The starting design is an 87-residue minibinder that lays two helices against an N-acetyltransferase domain-containing protein.

Target sequence: MEFKLITYFDESYIDSIYETYQSVGWLKHDKDKIRKIFENSTHVVFAIYDNKVIGFARALSDGVFNAAIYDVVVNKDFQNNQIGMHMLEHILKEIGSLSCIHLISTIDNLEFYQKAGFKKLKTGMVIYQDKRLTDTYTE

Starting binder: NQRPVPLPRELMRKLVVIFGQWEQEAEELGDEALAQVQTRMRLMVQRRKRQAGADAETVTVTADELAQMLEALALGIPAHAEYKRRQ

Computed backbone of the complex, before any changes:
């Protein structure tokens, strides 16, 4: 399957970006929030197929020591085509060599990130405002 | 020249897309030097937009940065025309 990666946020794709979030059950991402989070990210990558965004990733980096990766998402209908790994490899390359690049994985994606070279972190700490997320994802 | 120059946020949004597109076109044309210019401008515009904040109506650059953006646009226009001819 042939897809193209772009490294900038093009708002003309906002509808397919929204649909991609919806396809994986991330229903709180309305278009205004999507615009804001991608404009605030230091690094972004979007996978384009048939003139639509079908996947993306974003990162926040200081450019010196640290980066955090967020929202590595592939549209549910396009999963298992290695799109996620290509996006992750591309954004890691653009972030460059830093002391720490980290993320918080969903339970079902640990092997995916381990394939990309991530290790489980012993010292992760989180505050969730939604108590249900705390109960689900923390000790 | 470090004089602040406020620019409309909408203009800066369009410039990110333009420089990003022309970066990729220059790579396809094999013009590595031009691609680097377009990449550098895309990154600078993205940084200034982040510094201004997502809700800001204007994005401030320095006068030197404005001159660099204008120079990058001038360099990119003929390459974009060449790219379109090959399509």
């Amino acid at each position: 399957m042939e897809f193209k990666l772009i490294t900038y946020f093009d708002e003309s794709y906002i509808d397919s970006i929204y649909e991609t979030y919806q396809s994986v059950g991330w229903l709180k991402h309305d278009k205004d929030k999507i615009r804001k989070i991608f404009e605030n990210s230091t690094h972004v990558v979007f996978a384009i197929y048939d003139n639509k965004v079908i996947g993306f990733a974003r990162a926040l980096s200081d450019g010196v020591f640290n980066a955090a990766i967020y929202d590595v998402v592939v549209n549910k209908d396009f999963q298992n085509n290695q799109i996620g790994m290509h996006m992750l490899e591309h954004i890691l390359k653009e972030i460059g060599s830093l002391s720490c690049i980290h993320l918080i994985s969903t339970i079902d994606n640990l092997e995916f990130y381990q394939k990309a070279g991530f290790k489980k972190l012993k010292t992760g700490m989180v505050i969730y405002q939604d108590k249900r997320l705390t109960d689900t994802y923390t000790e | 020249n470090q004089r602040p120059v406020p620019l409309p946020r909408e203009l800066m949004r369009k410039l990110v897309v333009i420089f990003g597109q022309w970066e990729q076109e220059a790579e396809e044309l094999g013009d590595e030097a031009l691609a680097q210019v377009q990449t550098r401008m895309r990154l600078m515009v993205q940084r200034r937009k982040r510094q201004a904040g997502a809700d800001a109506e204007t994005v401030t650059v320095t006068a030197d940065e404005l001159a660099q953006m204008l120079e990058a646009l001038a360099l990119g226009i003929p390459a974009h025309a060449e790219y379109k001819r090959r399509q």

On the binder's first helix, Arg9 and Arg13 form salt bridges with target Glu39 and Glu11, Val17 rests on target Asp10, Gln21 leans on target Tyr8, and Gln24 hydrogen-bonds to the backbone of target Leu5. On the second helix, Arg42 engages target Thr7 and Tyr8, Lys49 pairs with target Glu39, and Arg50 lies across target Asn40 and Thr42. In the following loop, Ala54 and Asp55 meet target Lys36.

All structures and binding effects here are computed predictions, not lab measurements. Each mutant is built on and compared with the incumbent, meaning the best design so far, and every swap is in the binder.

The first mutant is Gln46Glu, on the second helix, where the glutamine grazes target Thr7, Tyr8 and Thr42. The model expects binding to rise, so this becomes the incumbent. Glu46 only brushes target Thr7 and Tyr8. Elsewhere, binder Lys49 settles against target Glu39, and binder Glu10 comes near the like-charged target Glu11. The swap adds charge with little change in shape and may adjust how the helix sits, but the contacts offer no clear explanation.

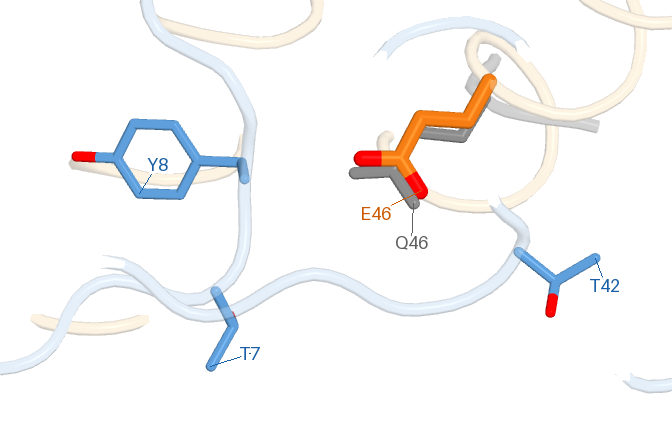
Gln46Glu beside target Thr7, Tyr8 and Thr42, with the old side chain in gray, the new one in orange and target residues in blue. Throughout, dashed lines are the polar contacts of just the one model drawn; the text counts only contacts that most of the models share.

Val17Thr changes the first-helix residue resting on target Asp10. If this swap goes ahead, the incumbent is predicted to remain the better binder, so valine stays. Threonine keeps the same contact. It trades a methyl for a hydroxyl, which may cost more to strip of water than it earns at the interface.

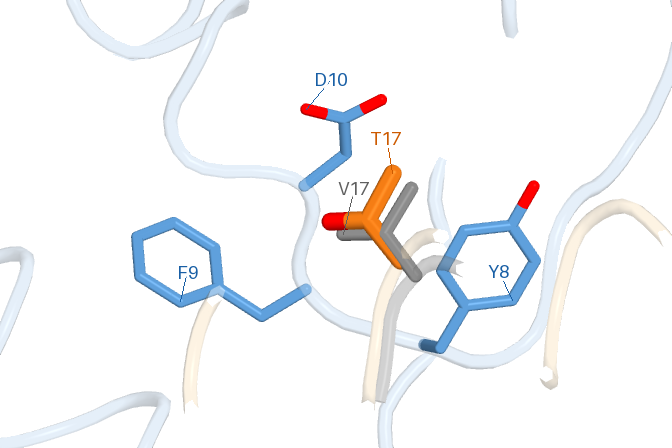
Val17Thr with target Tyr8, Phe9 and Asp10.

Glu23Asp shortens a first-helix side chain that just reaches target Thr7. Predicted binding is far down against the incumbent, and the swap is dropped. Asp23 has no lasting target contact, while binder Val16 now meets target Tyr8. So small a change in contacts hardly explains the loss. Aspartate is a poorer helix former than glutamate, so the cost may lie in the helix itself.

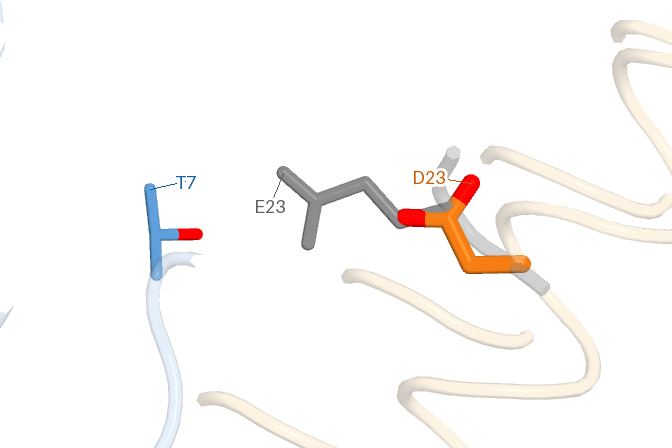
Glu23Asp with target Thr7.

Pro6Arg sits in the binder's first strand, where the proline has no steady partner on the target. We'd expect binding on par with the incumbent's, and proline is kept. The arginine finds no partner either, which probably explains why its charge makes so little difference.

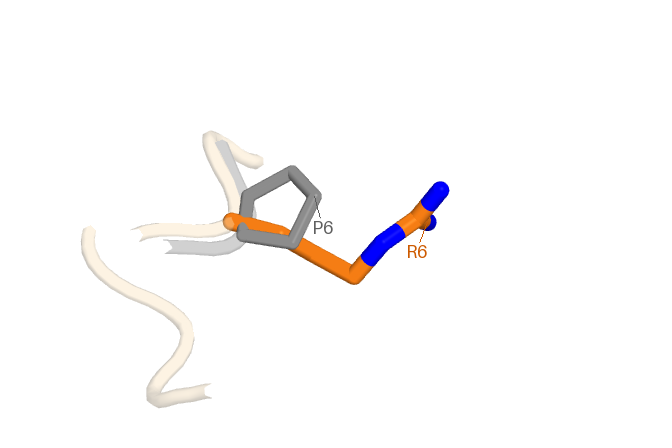
Pro6Arg, with no target residue near enough to draw.

Arg42Lys + Lys49Glu alters two second-helix residues: Arg42 lies against target Tyr8, and Lys49 is salt-bridged to target Glu39. The pair is likely a major setback, and it is discarded. The model cannot place this mutant with confidence, so there are no new contacts to read. Glu49 could repel target Glu39, and lysine lacks the flat guanidinium group that suits an aromatic neighbor, but the two effects can't be separated.

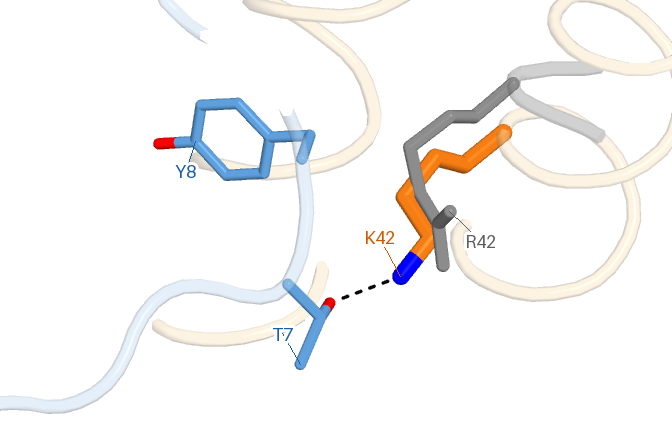
The Arg42Lys swap with target Thr7 and Tyr8.

Glu46Ile + Arg50Gln replaces the glutamate brushing target Thr7 and Tyr8, along with the arginine a turn away that covers target Asn40 and Thr42. What happens to predicted binding is that it drops steeply, so the incumbent stands. Again no reliable bound arrangement emerges. Glutamine may be too short to do the arginine's job, or isoleucine may fit badly, and this mutant alone can't say which.

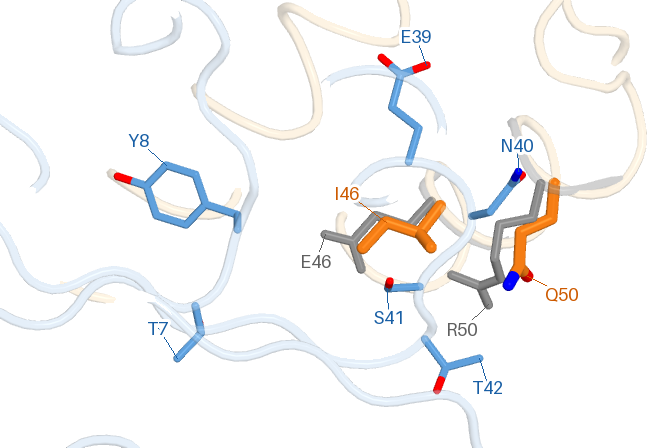
Glu46Ile + Arg50Gln laid onto the earlier design's pose, with target Thr7, Tyr8, Glu39, Asn40, Ser41 and Thr42.

Arg3Glu reverses a charge in the loop near the binder's N-terminus, at a residue with no regular target contact. The model expects binding to hold, and the swap isn't carried forward. Glu3 doesn't engage the target either, so the position is probably too remote for its charge to matter.

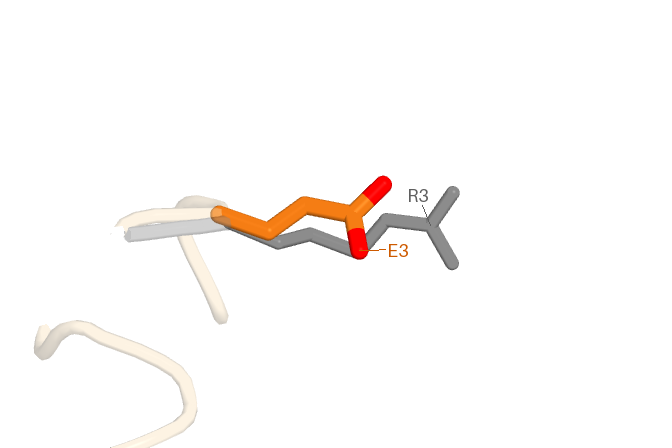
Arg3Glu, with no target residue within drawing range.

Thr39Arg + Leu43Arg puts arginines on successive turns of the second helix, where neither original residue holds a target contact. With these swaps, the incumbent is predicted to be outperformed, and both are carried forward. Binder Arg39 forms a salt bridge with target Glu94, and Arg43 skims target His43. Long cationic side chains plausibly extend the interface to an acid the shorter ones couldn't reach, though this mutant doesn't divide the credit.

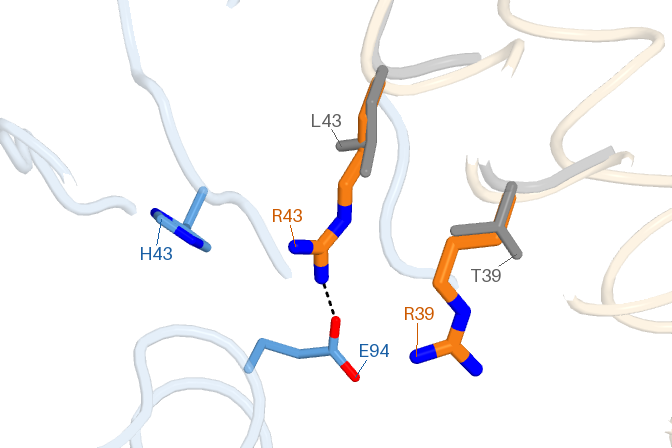
Thr39Arg + Leu43Arg with target His43 and Glu94.

Val17Pro returns to the first-helix valine on target Asp10. Modelled binding is down against the incumbent, which stays. Proline touches both target Tyr8 and Asp10, but binder Gln21 comes off target Tyr8 and binder Arg42 loses its hydrogen bond to the backbone of target Thr7. Binder Glu10 also leaves its like-charged neighbor, target Glu11. Proline has no backbone NH to donate, so it probably distorts the helix and shifts nearby contacts.

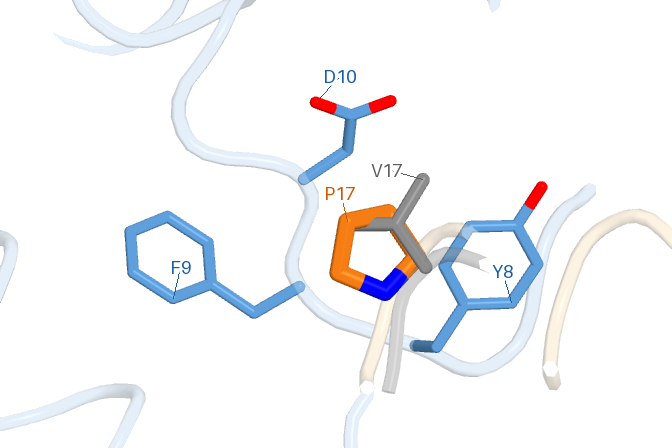
Val17Pro with target Tyr8, Phe9 and Asp10.

In Glu23Gln + Arg50Thr, the first-helix glutamate has no steady target contact by now, while Arg50 covers target Asn40 and Thr42 and hydrogen-bonds to the backbone of target Ser41. We'd expect much weaker binding than the incumbent's, so neither swap is kept. Gln23 stays unengaged, Thr50 only grazes target Glu39 and Asn40, and binder Glu10 moves away from target Glu11. Losing the arginine's reach is a tempting explanation, but position 23 has already proved sensitive and may contribute.

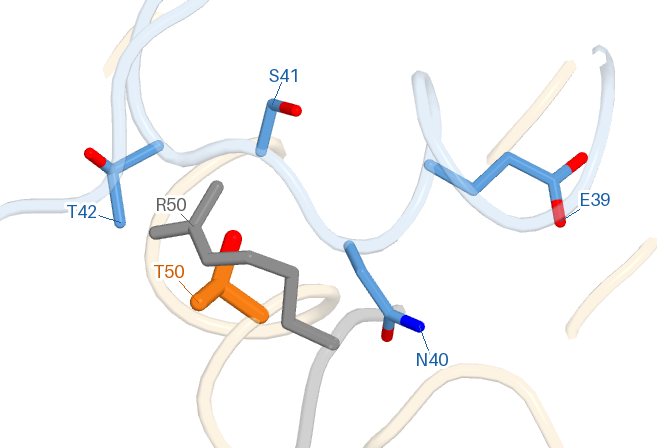
The Arg50Thr swap with target Glu39, Asn40, Ser41 and Thr42.

Glu46Ile now comes alone, replacing the glutamate that lightly touches target Thr7 and Tyr8. It is likely a large setback, and Glu46 stays. Isoleucine brushes target Ser41 and Thr42 instead. Binder Arg42 gives up its bond to the backbone of target Thr7 and pairs with target Glu94, while binder Arg50 moves its hydrogen bond from the backbone of target Ser41 to that of Asn40. A branched, nonpolar residue here seems to reseat the helix, and it could account for much of the earlier loss alongside Arg50Gln.

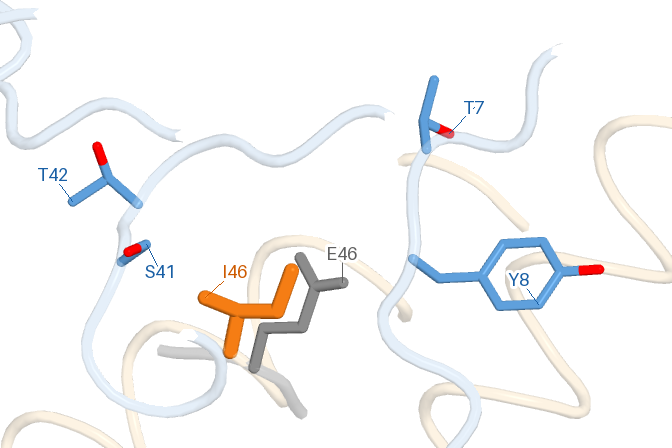
Glu46Ile with target Thr7, Tyr8, Ser41 and Thr42.

Lys49Met changes the second-helix lysine that both lies against target Glu39 and forms a salt bridge with it. What happens in the model is that binding goes up, making this the incumbent. Methionine keeps the packing without the ion pair. Exposed salt bridges often earn little once desolvation is paid for, so a similarly long, neutral chain may cover this spot more cheaply, especially with first-helix arginines available to pair with that acid.

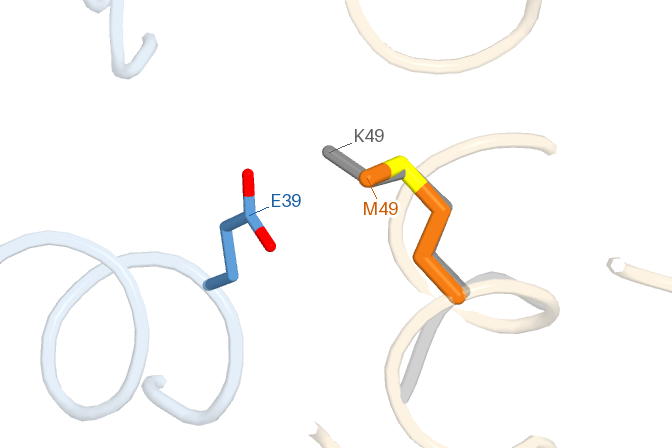
Lys49Met with target Glu39.

Val17Ala trims the valine sitting on target Asp10. The model expects binding to fall, so valine is retained. Alanine still touches target Asp10, but binder Gln21 exchanges its packing on target Tyr8 for a backbone hydrogen bond, and binder Arg39 loses its bridge to target Glu94. Alanine favors helices, so taken with threonine and proline, this suggests the site needs valine's nonpolar bulk as well as a regular backbone.

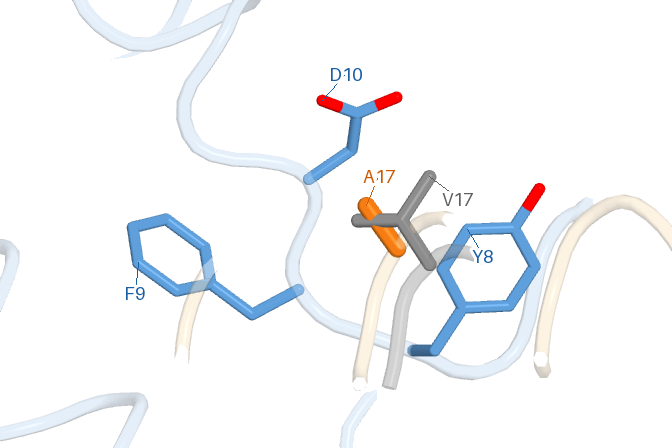
Val17Ala with target Tyr8, Phe9 and Asp10.

Arg43Leu restores the original second-helix residue in place of an arginine that now forms a salt bridge with target Glu94. If this goes ahead, the incumbent is predicted to be matched as a binder, so Arg43 remains. Leucine makes no lasting target contact. That bridge looks dispensable, pointing to Arg39 as the more useful of the two added arginines, at least in this background.

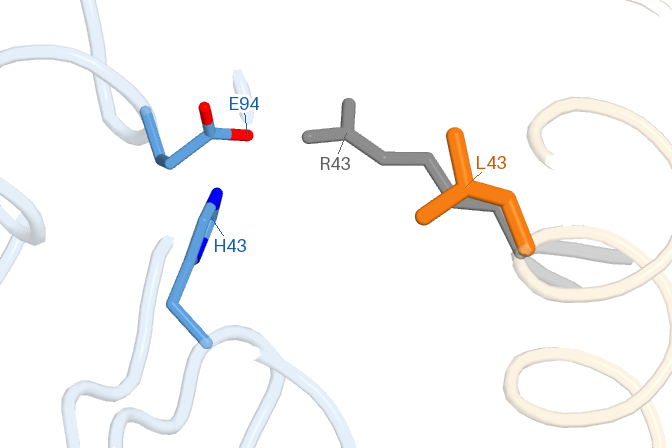
Arg43Leu with target His43 and Glu94.

Arg13Lys + Gly20Asp falls on the first helix, where Arg13 now pairs with target Glu39 close to target Arg35, and Gly20 just meets target Tyr8. Predicted binding is sharply down against the incumbent, and both swaps are dropped. The model finds no trustworthy placement. Aspartate may crowd the tyrosine where glycine leaves room, and lysine may not reproduce arginine's pairing geometry, but neither swap is tested alone.

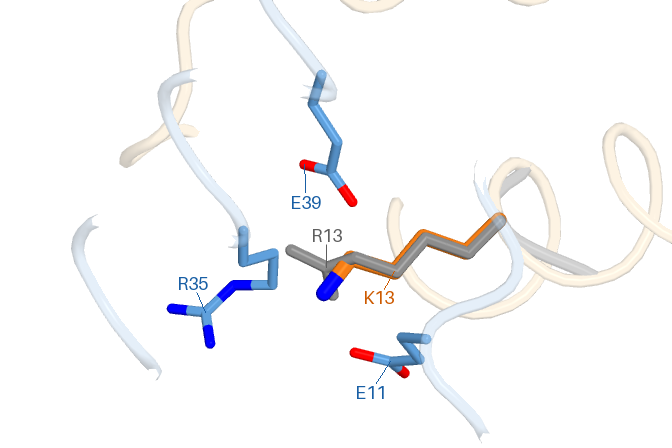
The Arg13Lys swap laid onto the earlier design's pose, with target Glu11, Arg35 and Glu39.

Glu46Thr puts a short polar residue in place of the glutamate bordering target Thr7 and Tyr8. It is likely a setback, and the incumbent holds. Threonine only skims target Ser41, and binder Arg39 loses its bridge to target Glu94. Like isoleucine, threonine is neutral and branches near the backbone. Since glutamine also trails glutamate, both shape and negative charge may count here.

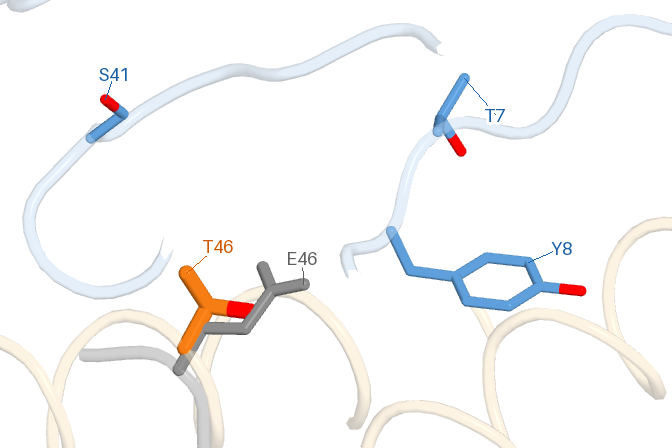
Glu46Thr with target Thr7, Tyr8 and Ser41.

The best design overall carries Thr39Arg + Leu43Arg + Gln46Glu + Lys49Met. It is predicted to bind far better than the start, and its interface is modelled with confidence.

Final binder: NQRPVPLPRELMRKLVVIFGQWEQEAEELGDEALAQVQRRMRRMVERRMRQAGADAETVTVTADELAQMLEALALGIPAHAEYKRRQ

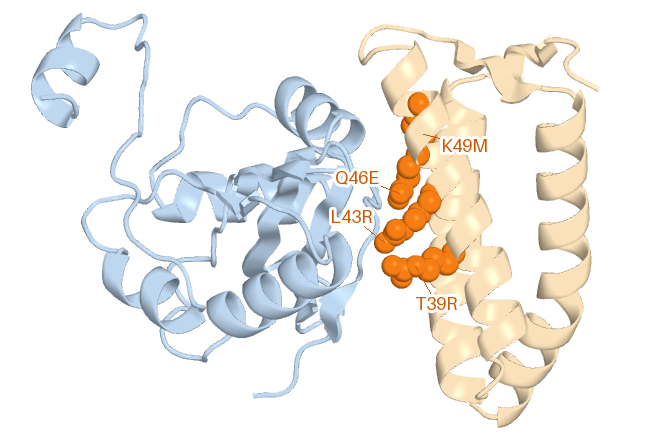
The whole final complex, with the target in pale blue, the binder in pale orange and side chains that differ from the start as orange spheres.

For this target, the predictions favor a binder that covers the target loop from Thr7 to Asp10 and the stretch from Lys36 to Thr42, then reaches out to target Glu94. Arginines meet the acids: binder Arg9 and Arg13 at target Glu39, and binder Arg39 at target Glu94, with Arg43 apparently optional. Single swaps support valine at binder position 17, glutamate at 46, methionine over lysine at 49, and glutamate over aspartate at 23, even though 23 and 46 hardly touch the target. Binder Gln21, Gln24, Arg42, Arg50, Ala54 and Asp55 complete the modelled interface, though none is tested alone.

The predictions disfavor threonine, alanine or proline at binder position 17 and beta-branched residues at 46. They also argue for caution about replacing Arg13, Arg42 or Arg50, or putting an acid at 20 or 49, although that evidence comes only from paired swaps. The charge changes at 3 and 6, away from the interface, bring no predicted gain.